# Side-chain variation in a nanobody directed at an EthD domain-containing protein

The starting design was a 122-residue nanobody (VHH) modelled against an EthD domain-containing protein from leotiomyceta. All structures and binding outcomes described here were predicted by computer rather than measured.

Target sequence, possibly a single domain of the protein: MSSSRVYCLTICACRKEGMDEDEYHRYLSEHHSNLVKGHLAAKGILSYTMTHNTTETKQMMTQIFGTYPEGDICKYDCFIQIHFKDVLDYIRAKDDPYYKEVILPDHAHFADPANTVFVTGWLETHVINGEAV

Starting design: AVQLQASGGGFVQPGGSLRLSCAASGFISDVSIIGWFRQAPGKEREFVSYIWLAGGGTYYEDSVKGRFTISRDNSKNTVYLQMNSLRAEDTATYYCAAGNDWLVREGFYDYWGQGTQVTVSS

The two are predicted to dock like this:
Amino acid sequence: MSSSRVYCLTICACRKEGMDEDEYHRYLSEHHSNLVKGHLAAKGILSYTMTHNTTETKQMMTQIFGTYPEGDICKYDCFIQIHFKDVLDYIRAKDDPYYKEVILPDHAHFADPANTVFVTGWLETHVINGEAV
Amino acid sequence: AVQLQASGGGFVQPGGSLRLSCAASGFISDVSIIGWFRQAPGKEREFVSYIWLAGGGTYYEDSVKGRFTISRDNSKNTVYLQMNSLRAEDTATYYCAAGNDWLVREGFYDYWGQGTQVTVSS
């Protein structure tokens, strides 16, 4: 086992029913992330990122692939990725009272819990800042 | 640990109402959410509703929206499910559950009460 391997939890998230698209992404970017990022950093999390999938960015699908059937476009509004060297770091972050009392309840403002999906994996980087590595 | 006791089930005719109660005791600070699941005979247990202990935010499964209301009383440690406009399809054993995730699948709930039977029949 390589001690240098980095693991990832990916959260594939849908916005709360009835929530405006711009409001959802703004809430994540400007509020929820600010509740979360200091806590994760203090617990040894290596990276915490959000990829916002919006009506505007979905138009890039046609630019990349040409005609693209609507039914083949994924339903997720945001992909959150959390990187760690040891899953115990993330587990300790979730077990902390701050997570339980502040971070978790905040999900009531923006999340659709019924449609959230989780993926785990490991990170392998082949290009960074425009250079092959 | 947290102990949960569900009560308030019974027999009711279609269109009627029932209120279920979930009394929580023990280390309540160990959980952030209390909710209800139900299981009809021969079916998998399914999510009904939950309430956040901090802030009181709620979430409902689609088939119960507008008919069921989850709440927490002012004395705290008791959660209620007010079930109105009951249908035959609501017949099930109802379970109170508690956990520390915002998700709706039963595997995210660490503590479970005994079930209380709700029967909706003419």

Residues are numbered sequentially along each chain, not by an antibody scheme. The nanobody sat across helical and loop residues of the target. In CDR3, W102 lay against target H107, A111, P113 and T116 and hydrogen-bonded to H107. Binder L103 met target P113, T116 and F118, and binder V104 met target P113 and A114. Earlier in the loop, N100 rested on target K100, and D101 formed a salt bridge with target K94.

In CDR2, W52 covered target L104 and P105, while Y59 leaned on target P113. In the framework, K65 formed a salt bridge with target E17, which also lay near the like-charged binder D62.

## 1. Y59V

The Y59V variant's predicted affinity was lower than that of the starting design. In CDR2, the tyrosine had rested on target P113, whereas the valine variant could not be placed reliably on the target. Aromatic rings stack well against proline, and a short, branched side chain probably could not supply the same surface. Y59 was retained.

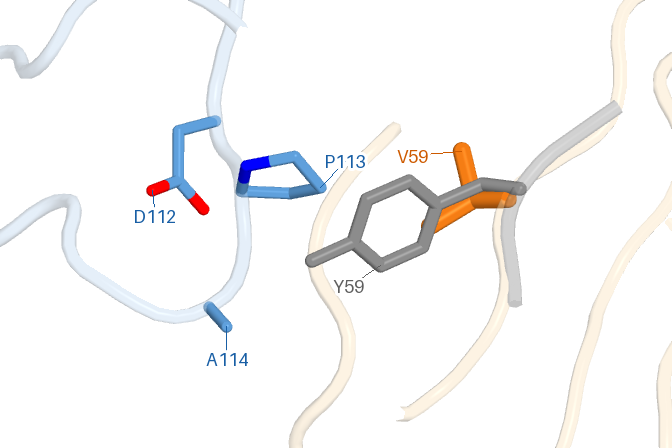
Binder mutation Y59V beside target D112, P113 and A114, with the old side chain in gray, the new one in orange and target residues in blue. Each close-up shows one of several predicted models, with close polar atoms joined by dashes; some don't hold up in repeat predictions, and the text doesn't count them.

## 2. S32Y

Against the starting design, S32Y lost heavily on predicted binding. The CDR1 serine had only grazed target K100 and L104, and with tyrosine no dependable binding arrangement emerged. A bulky ring may have been difficult to accommodate so close to the target helix, and the mutation was dropped.

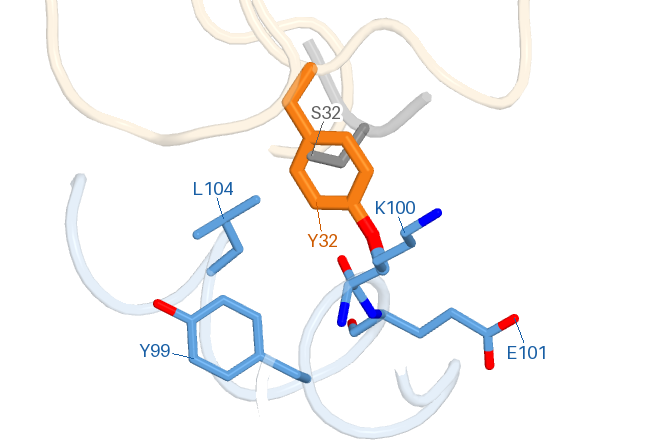
Binder mutation S32Y beside target Y99, K100, E101 and L104.

## 3. D101E

With D101E, modelled binding improved. This CDR3 residue kept its salt bridge with target K94, and the extra methylene of glutamate may have let the charges pair with less strain on the loop. Elsewhere, binder S32 gained contact with target K100, binder A54 with the target's own E101, and binder W102 with target L104. W102 also lost its hydrogen bond to target H107 and its contact with target A111. The D101E variant became the best design so far.

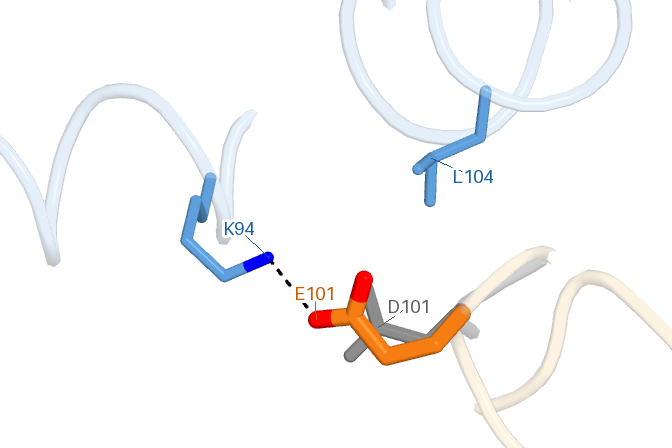
Binder mutation D101E beside target K94 and L104.

## 4. W102V

W102V was predicted to diminish affinity sharply relative to the D101E design. The CDR3 tryptophan had spanned target L104, H107, P113 and F118, and its replacement left the position of the nanobody uncertain. Valine is hydrophobic too, but was presumably much too small to cover this patch. The tryptophan stayed.

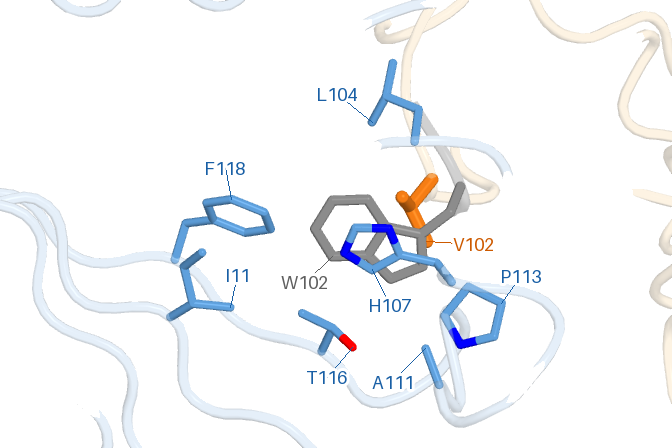
Binder mutation W102V among target I11, L104, H107, A111, P113, T116 and F118.

## 5. E101Y

The E101Y variant's computed affinity was far lower than that of the best design so far. The mutation removed the CDR3 carboxylate that had paired with target K94, and no reliable complex was obtained. Since aspartate and glutamate had both made this salt bridge, loss of the charge was a plausible cause, although the added bulk may have contributed. Glutamate was kept.

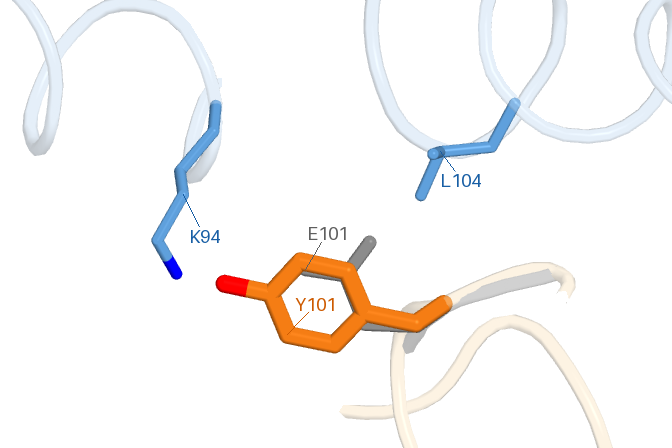
Binder mutation E101Y beside target K94 and L104.

## 6. V104Y

Against the best design so far, V104Y lost by a wide margin on predicted binding. The CDR3 valine had fitted against target P113 and A114, with a hydrogen bond joining its backbone to that of P113. The tyrosine variant found no convincing placement, perhaps because such a close approach left little room for a large ring. It was not carried forward.

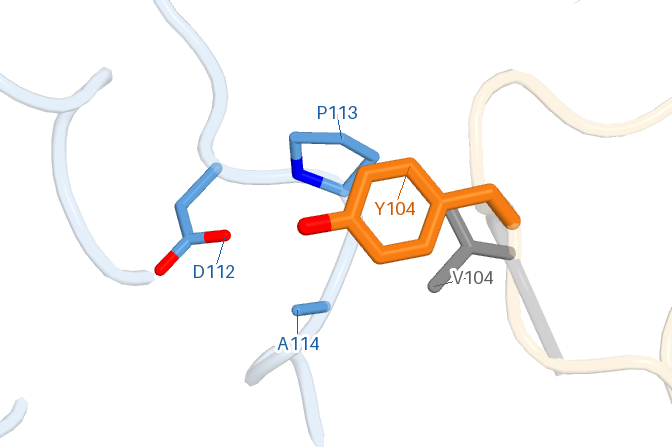
Binder mutation V104Y beside target D112, P113 and A114.

## 7. Y59W

With Y59W, modelled binding worsened relative to the D101E design. Tryptophan lay against target P113 just as tyrosine had, so the contacts did not explain the decline. Taken with Y59V, the result suggested that this CDR2 position suited a side chain of intermediate size, and tyrosine remained.

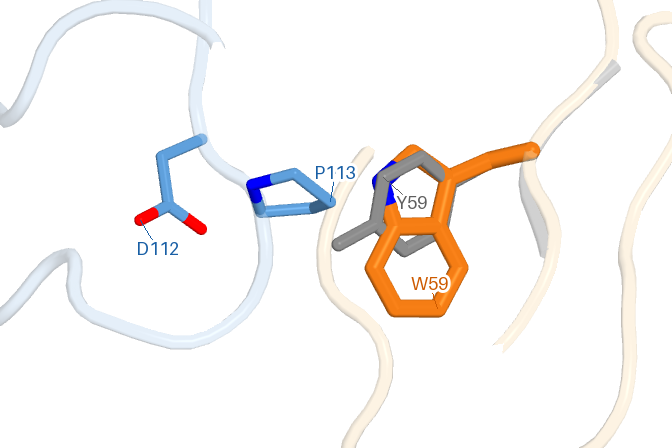
Binder mutation Y59W beside target D112 and P113.

## 8. W52F

W52F was predicted to enhance affinity over the D101E design. In CDR2, phenylalanine preserved the tryptophan's contacts with target L104 and P105 and also reached target A108, while binder Y50 came to rest on target P113. The smaller ring may have allowed CDR2 to settle more closely against this nonpolar face of the helix. D101E+W52F became the best design so far.

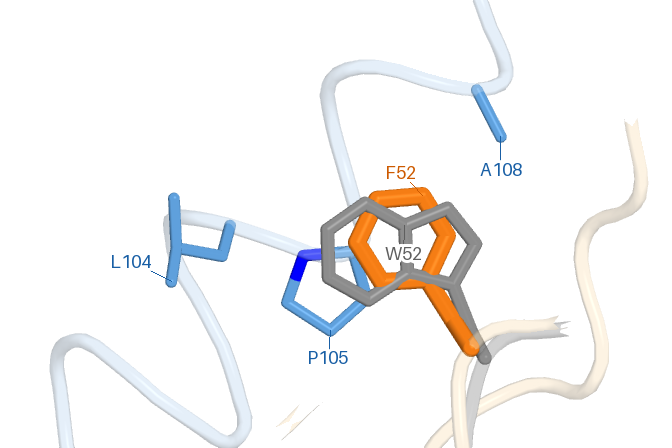
Binder mutation W52F beside target L104, P105 and A108.

## 9. S32Y

Made this time on D101E+W52F, the S32Y variant had lower predicted affinity than its parent. Tyrosine touched target K100, as serine had, and binder A54 gained contact with target P105. However, the backbone hydrogen bond between binder D30 and target K100 disappeared, possibly because the larger side chain displaced CDR1. Serine was thus preferred in both backgrounds and was retained.

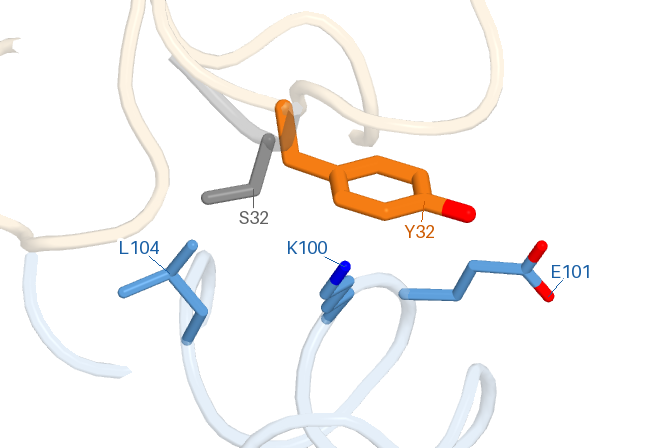
Binder mutation S32Y beside target K100, E101 and L104.

## 10. I34M

Against the best design so far, I34M roughly tied on predicted binding. Neither residue at this CDR1 position made lasting contact with the target, which probably explained the tolerance. The backbone hydrogen bond between binder D30 and target K100 was again lost, suggesting that its loss alone did not account for the S32Y result. Isoleucine was kept.

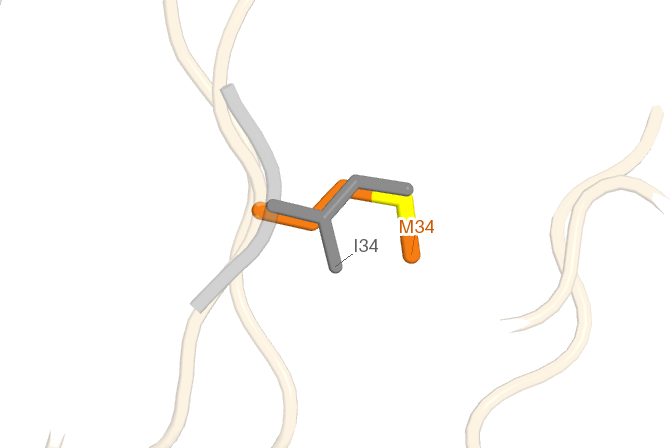
Binder mutation I34M, with no target residue near enough to be drawn.

## 11. Y59F

With Y59F, modelled binding held at about the level of D101E+W52F. Phenylalanine maintained the CDR2 contact with target P113, so the tyrosine hydroxyl appeared dispensable. Given the poorer results with valine and tryptophan, the six-membered aromatic ring was probably the useful feature. The mutation offered no clear gain and was not adopted.

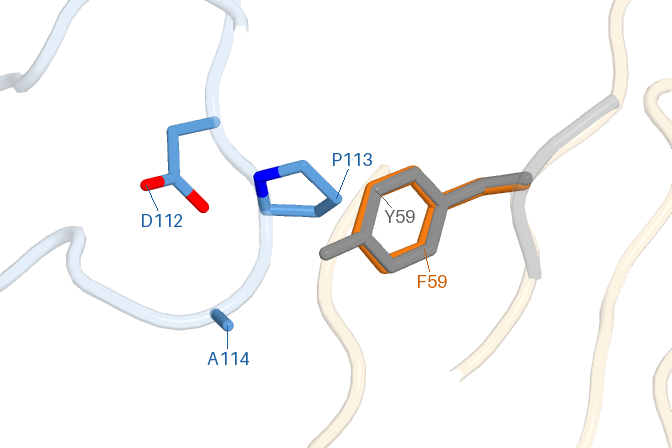
Binder mutation Y59F beside target D112, P113 and A114.

## 12. L103M

L103M was predicted to leave affinity essentially intact. In CDR3, methionine kept the leucine's contacts with target T116 and F118 but not with P113, and binder V104 lost its backbone hydrogen bond to that proline. A flexible hydrophobic side chain of similar size apparently served about as well. The best design so far retained leucine.

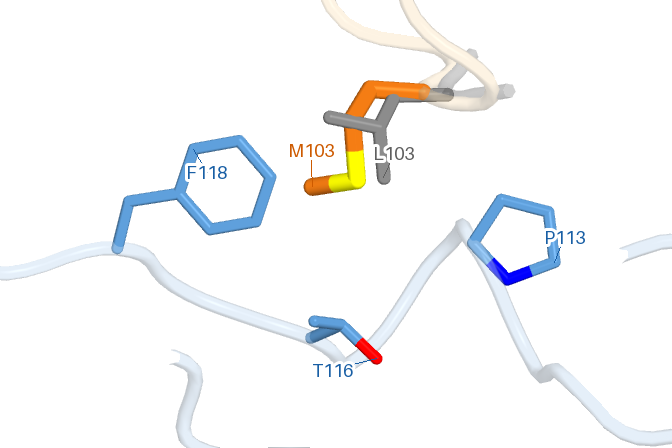
Binder mutation L103M beside target P113, T116 and F118.

## 13. F108V

The F108V variant's computed affinity was about the same as that of the best design so far. The CDR3 phenylalanine had touched target F118, whereas valine made no persistent contact. Binder L103 also drew away from target P113 and T116, and binder V104 lost its backbone hydrogen bond to target P113. The contacts did not explain why these losses cost so little. F108 was kept.

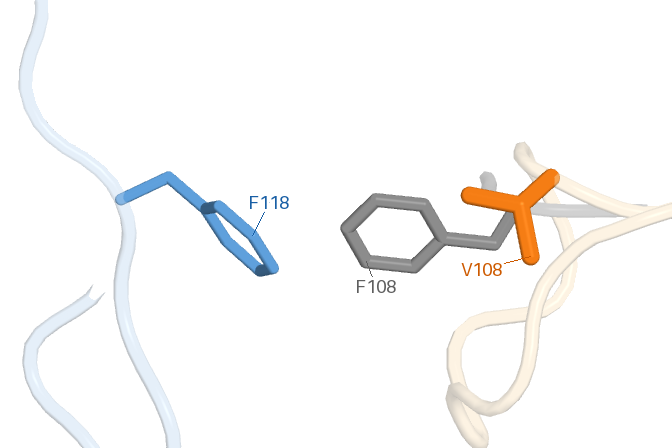
Binder mutation F108V beside target F118.

## 14. A54V

Against D101E+W52F, A54V came out roughly level on predicted binding. The CDR2 alanine had met target E101, and valine extended the contact to target P105. The backbone hydrogen bond between binder V104 and target P113 was lost, so a gain in nonpolar contact may have been offset elsewhere. The mutation was set aside.

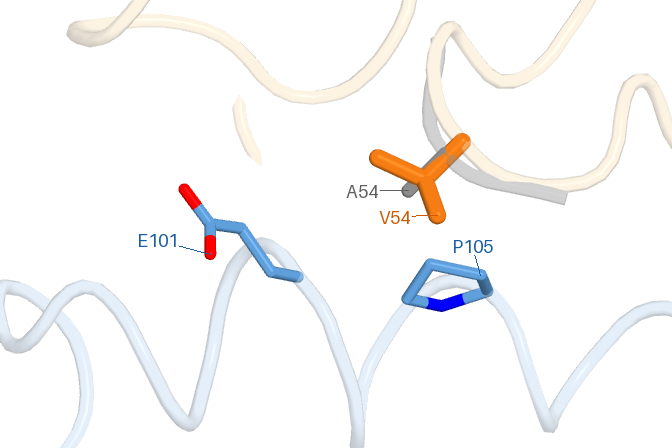
Binder mutation A54V beside target E101 and P105.

## 15. A54S

With A54S, modelled binding held approximately steady. Serine stayed against target E101 and added a hydrogen bond to its backbone. A hydroxyl must give up bonds to water to make such an interaction, which may explain the lack of net benefit. Alanine remained at this CDR2 position.

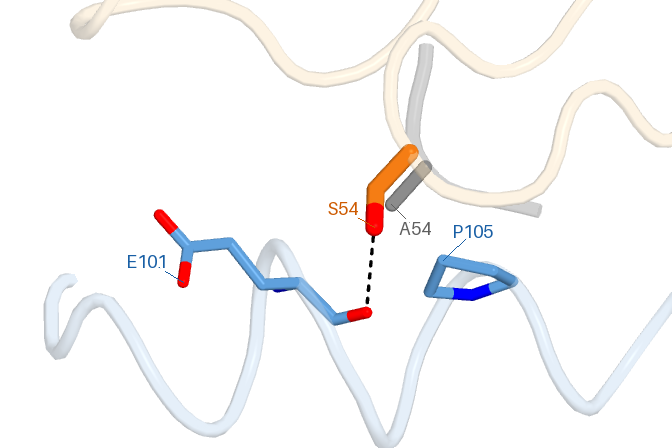
Binder mutation A54S beside target E101 and P105.

## 16. G57S

G57S was predicted to leave the affinity of the best design so far about unchanged. Glycine and serine alike made only glancing contact with target A108. This CDR2 position probably lay too near the edge of the interface for a small side chain to matter, and glycine was kept.

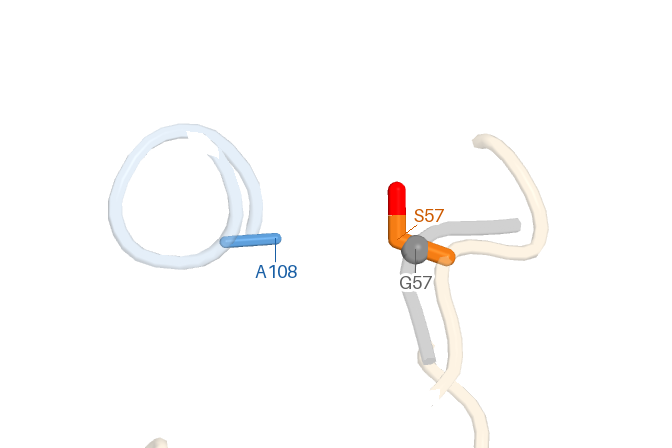
Binder mutation G57S beside target A108.

## The final design and the preferences of the target

The best design overall was D101E+W52F, whose predicted binding was far better than that of the starting design and whose interface was modelled with confidence.

Final design: AVQLQASGGGFVQPGGSLRLSCAASGFISDVSIIGWFRQAPGKEREFVSYIFLAGGGTYYEDSVKGRFTISRDNSKNTVYLQMNSLRAEDTATYYCAAGNEWLVREGFYDYWGQGTQVTVSS

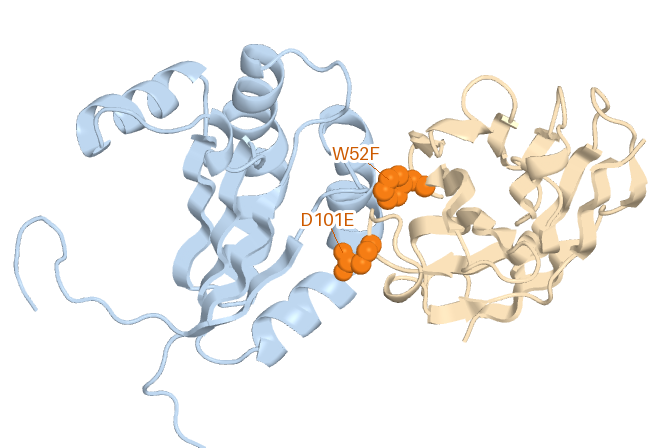
The whole final complex, with the target in pale blue, the binder in pale orange and the side chains changed by D101E+W52F as orange spheres.

The predictions favored a largely hydrophobic interface over target L104, P105, H107, A108, P113 and F118, flanked by a salt bridge to target K94. In the binder's CDR3, they favored an acidic residue at position 101, with glutamate ahead of aspartate, the broad ring of tryptophan at 102, and compact valine at 104. Either leucine or methionine served at 103. In CDR2, six-membered aromatic rings fared best, with phenylalanine at 52 against the target helix and tyrosine or phenylalanine at 59 against target P113.

Binder positions 34, 54, 57 and 108 tolerated the substitutions tried without predicted gain, even where a contact or hydrogen bond was added. The predictions disfavored tyrosine at binder positions 32, 101 and 104, valine in place of the rings at 59 and 102, and tryptophan at 52 or 59. Overall, they favored keeping the charge paired with target K94 and matching each side chain to the space available, rather than adding bulk.